Interface mutations in a nanobody designed against a bacterial TetR-type protein

The starting design was a nanobody (VHH) modelled against helices and a neighbouring loop of a bacterial HTH tetR-type domain-containing protein. All structures and binding outcomes described here were predicted by computation, and none was measured. Residues are numbered sequentially along each chain, not by an antibody scheme.

Target sequence: MTHKNKTKDILIEVASQLFRIRGYDGVGLNDIIEESGIPKGSLYHYFPKGKEELAIVAINHTKEAVTSEIQKILARFEDPIKALQAHILQLSEHFGELDISGLPIGTIAAEKYSTSEPIRIACQSAFEDWQSTYVNKLLESGYSEQQSKDLSIVINAMVEGGILLSLTTKNGKPLQVIAEQIPLLLIKK

Starting nanobody: QVQLVESGGGLVQAGGSLRLSCAASGFTPLIRAMAWFRRAPGKEREFVAAIRRIGNDTFYTDSVKGRFTISRDHAKNTVSLQMNSLRPEDTAVYYCAALTRNVFIPRYQIYWGQGTRVTVSA

Predicted complex (target, then binder):
């Protein structure tokens, strides 16, 4: 049975769009109400703890969607170099086409890590889930557990840095350059 | 769930201008970006321009940069494409598109309008 919660989904999406543009602290609940057309009472029905709870739900939705996308593209290739290059190149295309990126977790993490423990933990969980997709790919490709964990941190950091740079250049070139470095990064296997 | 209605197509001389318009209705708060695509006779649909629903980010295919301008009226959920310095190779059916993130599908979903014909005579 298909379950639809369109009001809740609208609130999450509008909040994600506003947080992307204005940052967490730059967005009030009234901005979300006005932009979504959803009454304040309905917002508090779905998110009794307000903006922080809504932000955590938005972060988790981004985490799950991005994790699923990484898993799909990495599974298309046996070669971990080709798999990781395909993943990073797919990300680069989003900056040269219609912007379909969700909430940029890296920017929210940088903004809130010292002022919201729940948001810090949600962002950490997102990064850990994404690193796990890289770890699993590297393990199945014959890298040791320690190599897989270390390389996955490096890949995550490169991808997040590449996303940040690509936001400022308004094109995917930084991520394309990062994809070109994957063979060198993985050379020790 | 999202409905798109284009307008503004027609016949114009090379060097002339047209303004296309697209109004969105339905679940419009789920839209992340609105875009124009075009399909010339015998060719596949190609990207022309896009604009974020929230924010000022715009994107253009190289062949239209400097000639076409995409803009939006956020209050009316309307996107426009101002096409200047038109060339015969701009002749196509122009489609409005809305890109949403479907929470049940990890990828975005594209909603398409019916298209509006633009003919640029030599």
């Amino acid at each position: 049975m298909t379950h639809k919660n369109k009001t809740k989904d609208i609130l999450i999406e509008v909040a994600s769009q506003l947080f992307r543009i204005r940052g967490y602290d730059g967005v009030g609940l009234n901005d979300i109400i006005e932009e979504s057309g959803i009454p304040k009472g309905s917002l508090y029905h779905y998110f009794p703890k307000g903006k922080e709870e809504l932000a955590i739900v938005a972060i988790n939705h981004t985490k799950e969607a991005v994790t699923s996308e990484i898993q799909k593209i990495l599974a298309r290739f046996e070669d971990p170099i080709k798999a990781l290059q395909a993943h990073i190149l797919q990300l680069s295309e989003h900056f040269g086409e219609l912007d379909i990126s969700g909430l940029p977790i890296g920017t929210i993490a940088a903004e809130k890590y010292s002022t919201s423990e729940p948001i810090r933990i949600a962002c950490q969980s997102a990064f850990e889930d994404w690193q796990s997709t890289y770890v699993n790919k590297l393990l199945e490709s014959g890298y040791s557990e320690q190599q897989s964990k270390d390389l996955s941190i490096v890949i995550n950091a490169m991808v997040e840095g590449g996303i940040l740079l690509s936001l400022t250049t308004k094109n995917g070139k930084p991520l394309q350059v990062i994809a070109e470095q994957i063979p060198l990064l993985l050379i020790k296997k | 769930q999202v409905q798109l209605v284009e307008s503004g197509g027609g016949l114009v001389q090379a060097g002339g201008s047209l303004r296309l318009s697209c109004a969105a209705s339905g679940f419009t708060p789920l839209i992340r970006a609105m875009a124009w695509f075009r399909r010339a006779p015998g060719k596949e649909r190609e990207f022309v321009a896009a604009i974020r629903r929230i924010g000022n980010d715009t994107f253009y295919t190289d062949s239209v940069k400097g000639r076409f301008t995409i803009s939006r009226d956020h209050a009316k959920n309307t996107v426009s494409l101002q096409m200047n310095s038109l060339r015969p190779e701009d002749t196509a059916v122009y489609y409005c598109a809305a890109l949403t993130r479907n929470v049940f599908i990890p990828r975005y979903q594209i909603y398409w309008g019916q298209g509006t014909r633009v003919t640029v005579s030599a």

The nanobody's CDR1 lay against target K6, I10 and E13, and its R32 formed a salt bridge with E13 and a hydrogen bond to the backbone of target I100. In CDR2, I54 rested among target Q17, L18, I21 and E35, while R53 paired with E35. Framework residues F37 and F47 and CDR3 residue L99 gathered around L98 of the target loop, and CDR3 residue Y108 met target I100. Every mutation below was made in the nanobody, and each design was compared with its parent sequence, the best obtained up to that point.

With F59N/L99V/R101H, predicted affinity rose. Binder R101 had only grazed the target, whereas histidine lay against target E13 and hydrogen-bonded to it. Binder V99 kept the contact with target L98 and added I100, while N59 gave up the phenylalanine's contact with target D99 and just reached E97. No single mutation could be credited, and all three were carried forward.

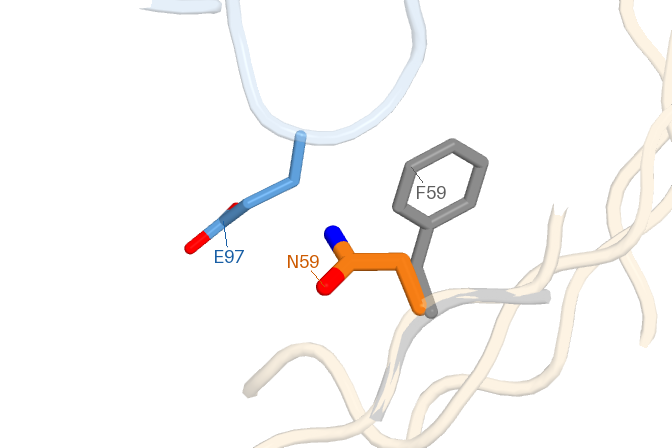
F59N near target E97, with the old binder laid onto the new pose, the old side chain gray, the new one orange and target residues blue. The close-ups each come from a single predicted structure, whose polar contacts are dashed; only those that persist from model to model count as bonds in the text.

G55L/I105M/Y108R lowered predicted affinity sharply. The complex could not be modelled reliably, so the new contacts were unknown. In the parent sequence, G55 and I105 had been peripheral, while Y108 leaned on target I100. Placing a charge beside that hydrophobic residue may have contributed.

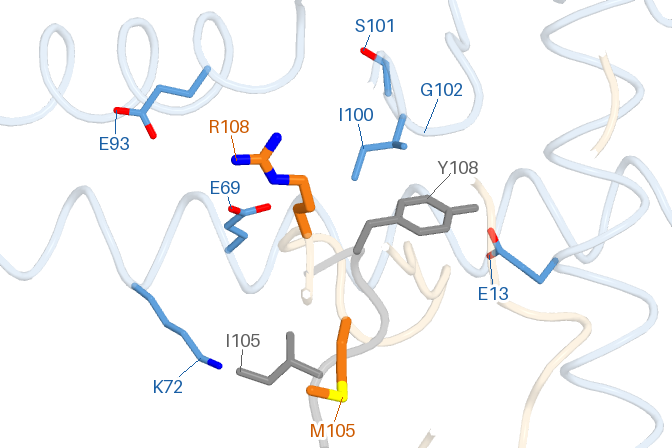
Y108R and I105M, with target residues including E69, K72 and I100.

For A50P/R53G/I54V, predicted affinity fell steeply, and no dependable binding mode emerged. The mutations removed the arginine that paired with target E35, shortened the isoleucine nestled among target V14, Q17, L18, I21 and E35, and introduced a proline that could distort CDR2. Any of these might have been responsible.

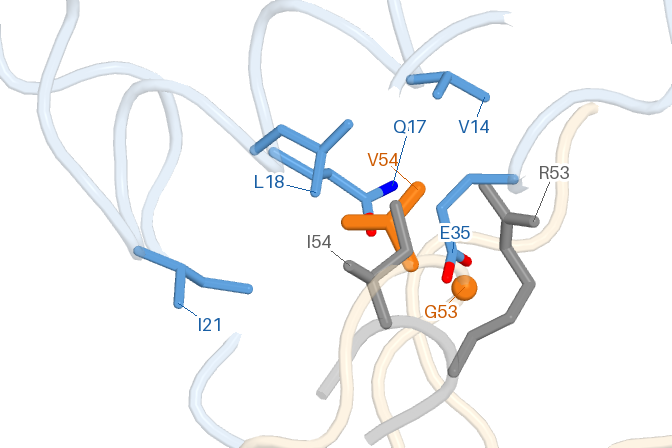
I54V and R53G, with target V14, Q17, L18, I21 and E35.

F27Y/V99F/I110Y left predicted affinity about level, and the parent sequence was retained. Binder Y27 lay against target K6 as phenylalanine had. Binder F99 kept target I100 but lost L98, which binder A50 now contacted, and Y110 made no lasting contact. The interface appeared to have exchanged contacts of similar value.

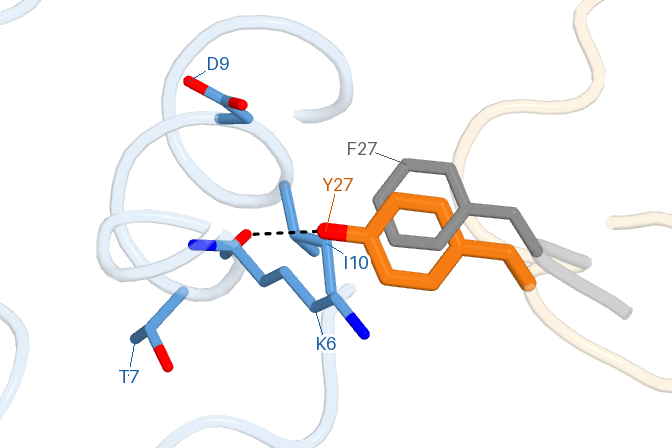
F27Y beside target K6, T7, D9 and I10.

P29I/I31N/Y108H produced a large fall in predicted affinity, leaving the nanobody without a credible placement. Binder P29 and Y108 had covered the hydrophobic target residues I10 and I100, respectively, and I31 had brushed target Q17. A change in CDR1 shape or a more polar partner for I100 could explain the loss.

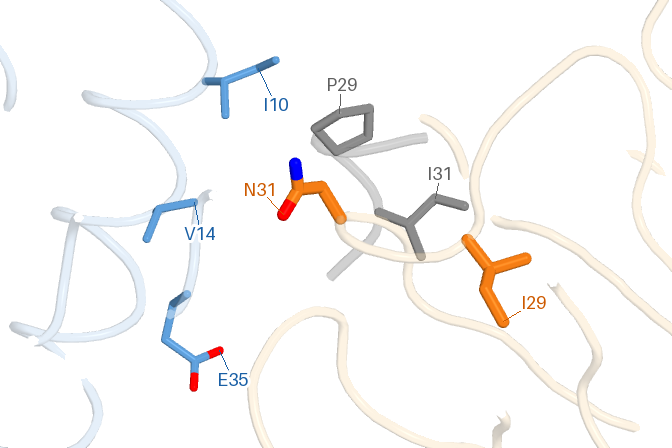
I31N and P29I, with target I10, V14 and E35.

After I54P/D57F/R107E, predicted affinity dropped heavily, and the binding geometry was uncertain. Proline replaced the well-embedded binder I54, and phenylalanine could not keep the salt bridge from binder D57 to target K170. Binder E107 also put an acid where arginine had been near target E69, possibly adding repulsion.

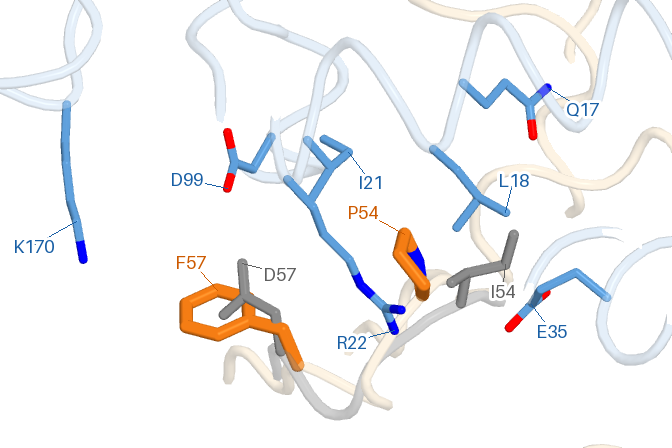
I54P and D57F, with target residues including L18, I21 and K170.

Y108L alone made essentially no difference to predicted affinity and was not kept. Leucine sat against target I100 just as tyrosine had. In this parent sequence, a hydrophobic side chain seemed sufficient there, with no need for an aromatic ring.

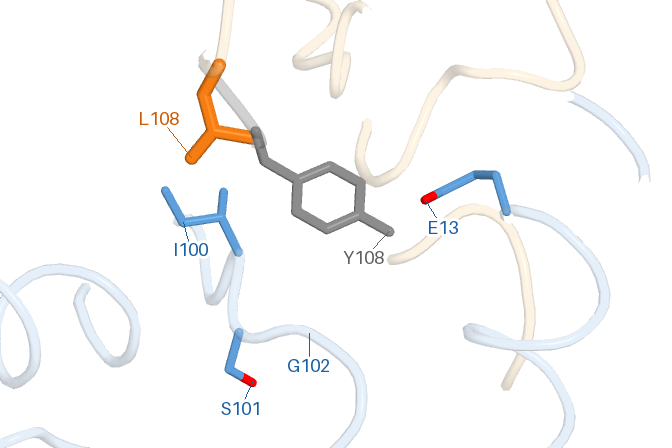
Y108L, with target E13, I100, S101 and G102.

The A35L/I54T/R107Y design fell far below the parent sequence in predicted affinity and gave no trustworthy complex. Binder A35 and R107 had made only marginal contacts. Threonine at binder position 54 offered a smaller, more polar surface to target V14, L18 and I21, a plausible cause, although crowding by binder L35 could not be excluded.

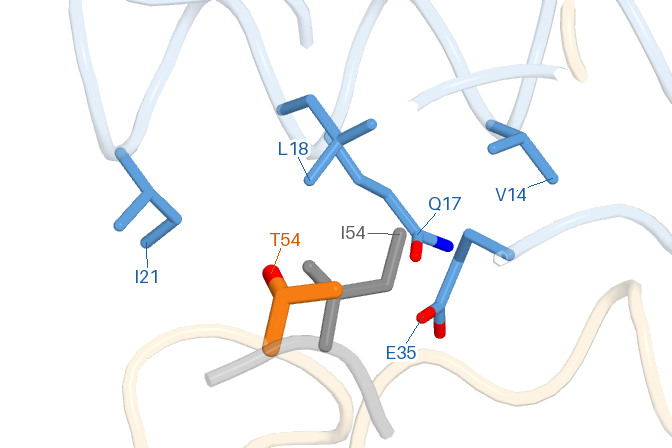
I54T among target V14, Q17, L18, I21 and E35.

H101F raised predicted affinity and entered the parent sequence. The contacts did not explain the gain. Histidine's hydrogen bond to target E13 disappeared, phenylalanine found no consistent partner in this model, and binder D57 lost its salt bridge with target K170.

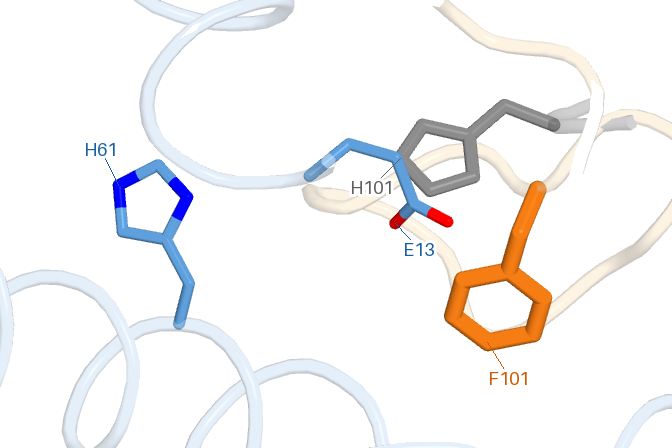
H101F, with target E13 and H61.

With P29A/F104S, predicted affinity rose, and both mutations were adopted. Alanine preserved proline's contact with target I10. Binder F104 had rested on target H61, whereas serine hydrogen-bonded to target D9, whose carboxylate suits a hydroxyl donor. The backbone of binder V103 also gained a hydrogen bond to H61, and binder R52 gained one to target Q17. These polar contacts may have underlain the improvement, though neither mutation was tested alone.

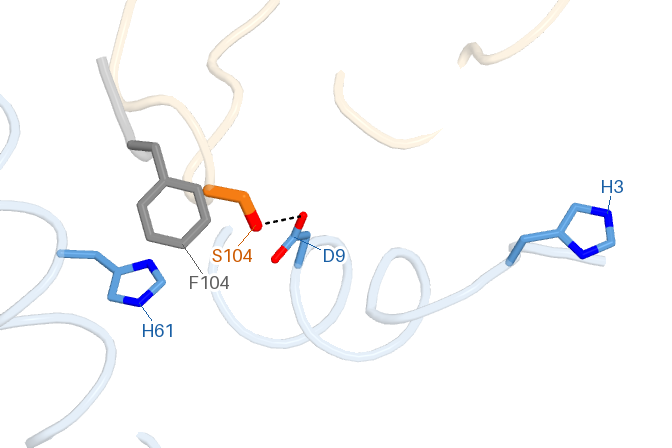
F104S, with target H3, D9 and H61.

R32S on its own caused a steep fall in predicted affinity. Arginine had linked two parts of the target, forming a salt bridge with helical E13 and a hydrogen bond to the loop backbone at I100. Serine scarcely reached target Q17. The nanobody shifted, and its F27 and A29 lost their hold on the target's K6 and I10 patch, suggesting that the long, positive side chain had anchored CDR1.

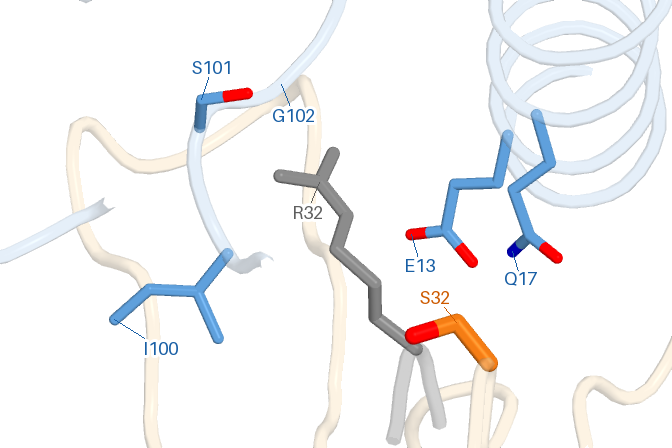
R32S, with target E13, Q17, I100, S101 and G102.

T100R/Y108K lowered predicted affinity. Binder position 100 had no stable contact before or after. Y108 had by now been touching target H94 and I100 and hydrogen-bonding to the I100 backbone, and lysine kept only the packing against I100. That loss offered the more direct explanation, although an indirect effect of T100R remained possible.

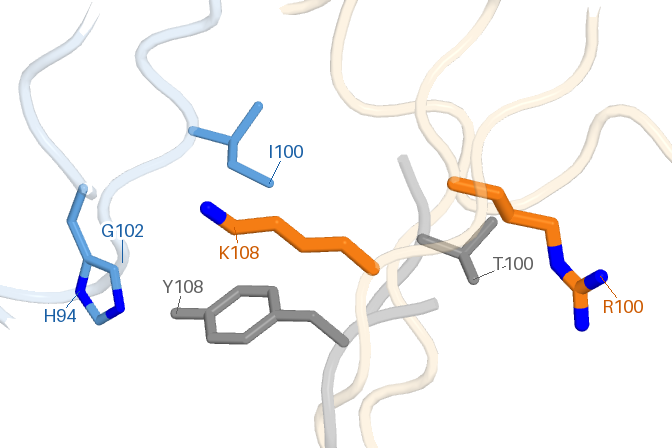
Y108K and T100R, with target H94, I100 and G102.

For R32Y/N59Q, the fall in predicted affinity was large. Tyrosine still met target Q17 but reproduced neither of arginine's bonds to E13 and I100, and glutamine lost asparagine's hydrogen bond to the backbone of target E97. The nanobody moved and released target K6 and I10, as it had with R32S, which suggested that bulk could not substitute for arginine's chemistry.

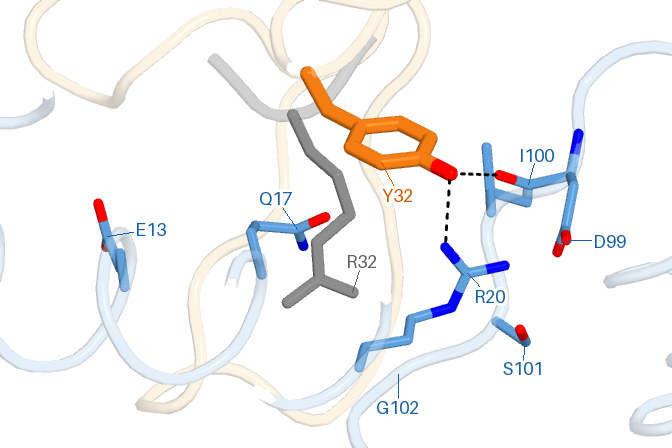
R32Y, with target residues including E13, Q17, R20 and I100.

I54Q sent predicted affinity sharply down, and no well-defined complex was obtained. This single mutation showed that changing binder position 54 was enough to disrupt the modelled interface. A polar amide presumably matched target V14, L18 and I21 poorly. The designs containing valine, proline or threonine there were consistent with a need for isoleucine's size and shape as well, although each carried other mutations.

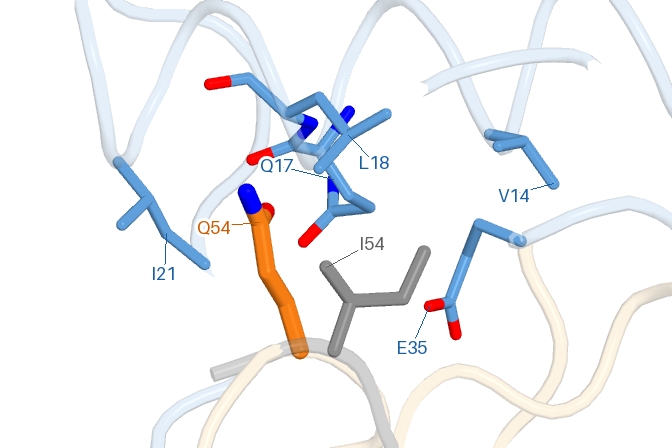
I54Q laid onto the earlier design's pose, with target V14, Q17, L18, I21 and E35.

G55E/V99L/P106Y brought a rise in predicted affinity and became the parent sequence. Where glycine had hardly reached target I21, binder E55 lay against it and formed a salt bridge with target R22. Binder Y106 extended proline's contact with target A65 to V66 and G102, and the restored L99 held target L98 and I100 as valine had. The nanobody shifted, with R32 now hydrogen-bonding to the backbone of target S101 instead of I100. Both charge pairing and broader packing may have helped.

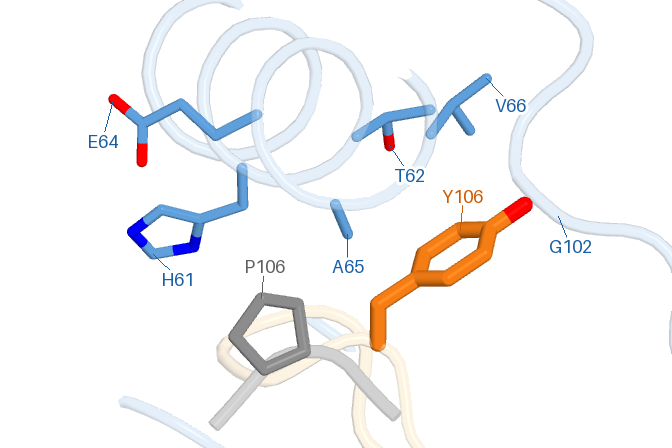
P106Y, with target residues including H61, A65, V66 and G102.

With N59F/F101W/S104G, predicted affinity fell. In the parent sequence, F101 had settled against target E13, I100 and G102, whereas the larger tryptophan lay against H94, S101 and G102. Glycine removed serine's hydrogen bond to target D9, binder R32 lost its salt bridge with E13, and binder F27 and A29 left target I10. The contacts of binder F59 with target E97 and L98 apparently did not compensate.

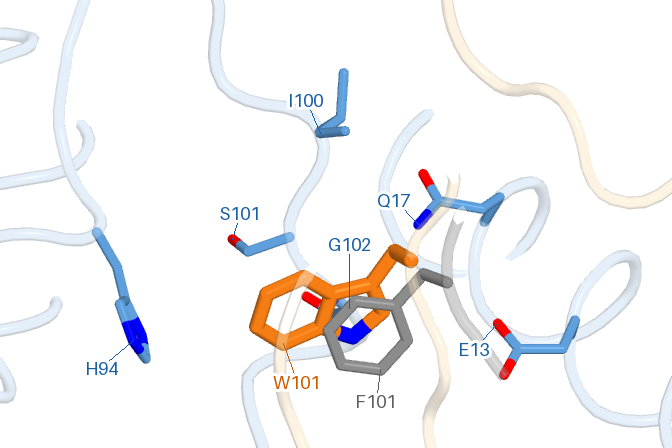
F101W, with target residues including E13, H94, I100 and G102.

A35V/R52Y/N59D reduced predicted affinity greatly, and the nanobody could not be positioned with confidence. Binder R52 had rested on target I21, while A35 and N59 had lightly touched target L98 and E97, respectively. Loss of the arginine contact or repulsion between the new aspartate and E97 could have contributed, but the causes were not separated.

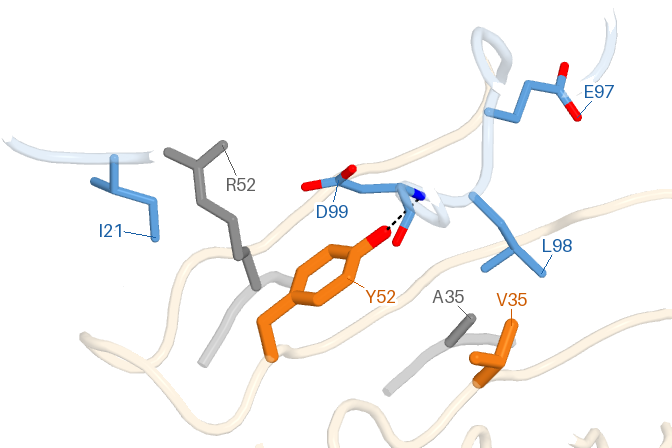
R52Y and A35V, with target I21, E97, L98 and D99.

The best design overall was the one produced by G55E/V99L/P106Y. It differed from the start by P29A/G55E/F59N/R101F/F104S/P106Y, position 99 having returned to leucine. Its interface was modelled with confidence, and its predicted affinity was far above that of the starting design.

Final nanobody: QVQLVESGGGLVQAGGSLRLSCAASGFTALIRAMAWFRRAPGKEREFVAAIRRIENDTNYTDSVKGRFTISRDHAKNTVSLQMNSLRPEDTAVYYCAALTFNVSIYRYQIYWGQGTRVTVSA

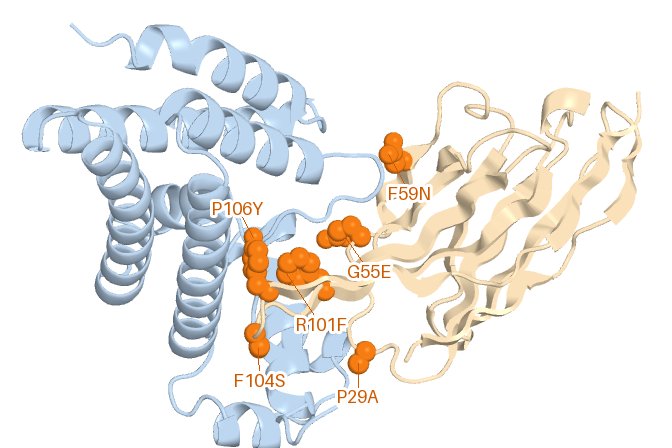
The whole final complex, with the target pale blue, the binder pale orange and side chains that differ from the start as orange spheres.

Taken together, the predictions favored two binder anchors, each supported by a single mutation: arginine at 32, joining target E13 to the loop backbone, and isoleucine at 54, filling the patch around target L18 and I21. They also favored hydrophobic side chains facing target L98 and I100, with leucine or valine at binder position 99, phenylalanine at 101, and tyrosine or leucine at 108. Evidence from combined mutations supported a small hydrogen-bond donor at 104 for target D9, an acid at 55 for target R22, and a broad aromatic at 106 for target A65 and V66. The changes predicted to be best avoided were replacement of either anchor and, less certainly, basic or histidine side chains at 108 and an acid at 59 beside target E97.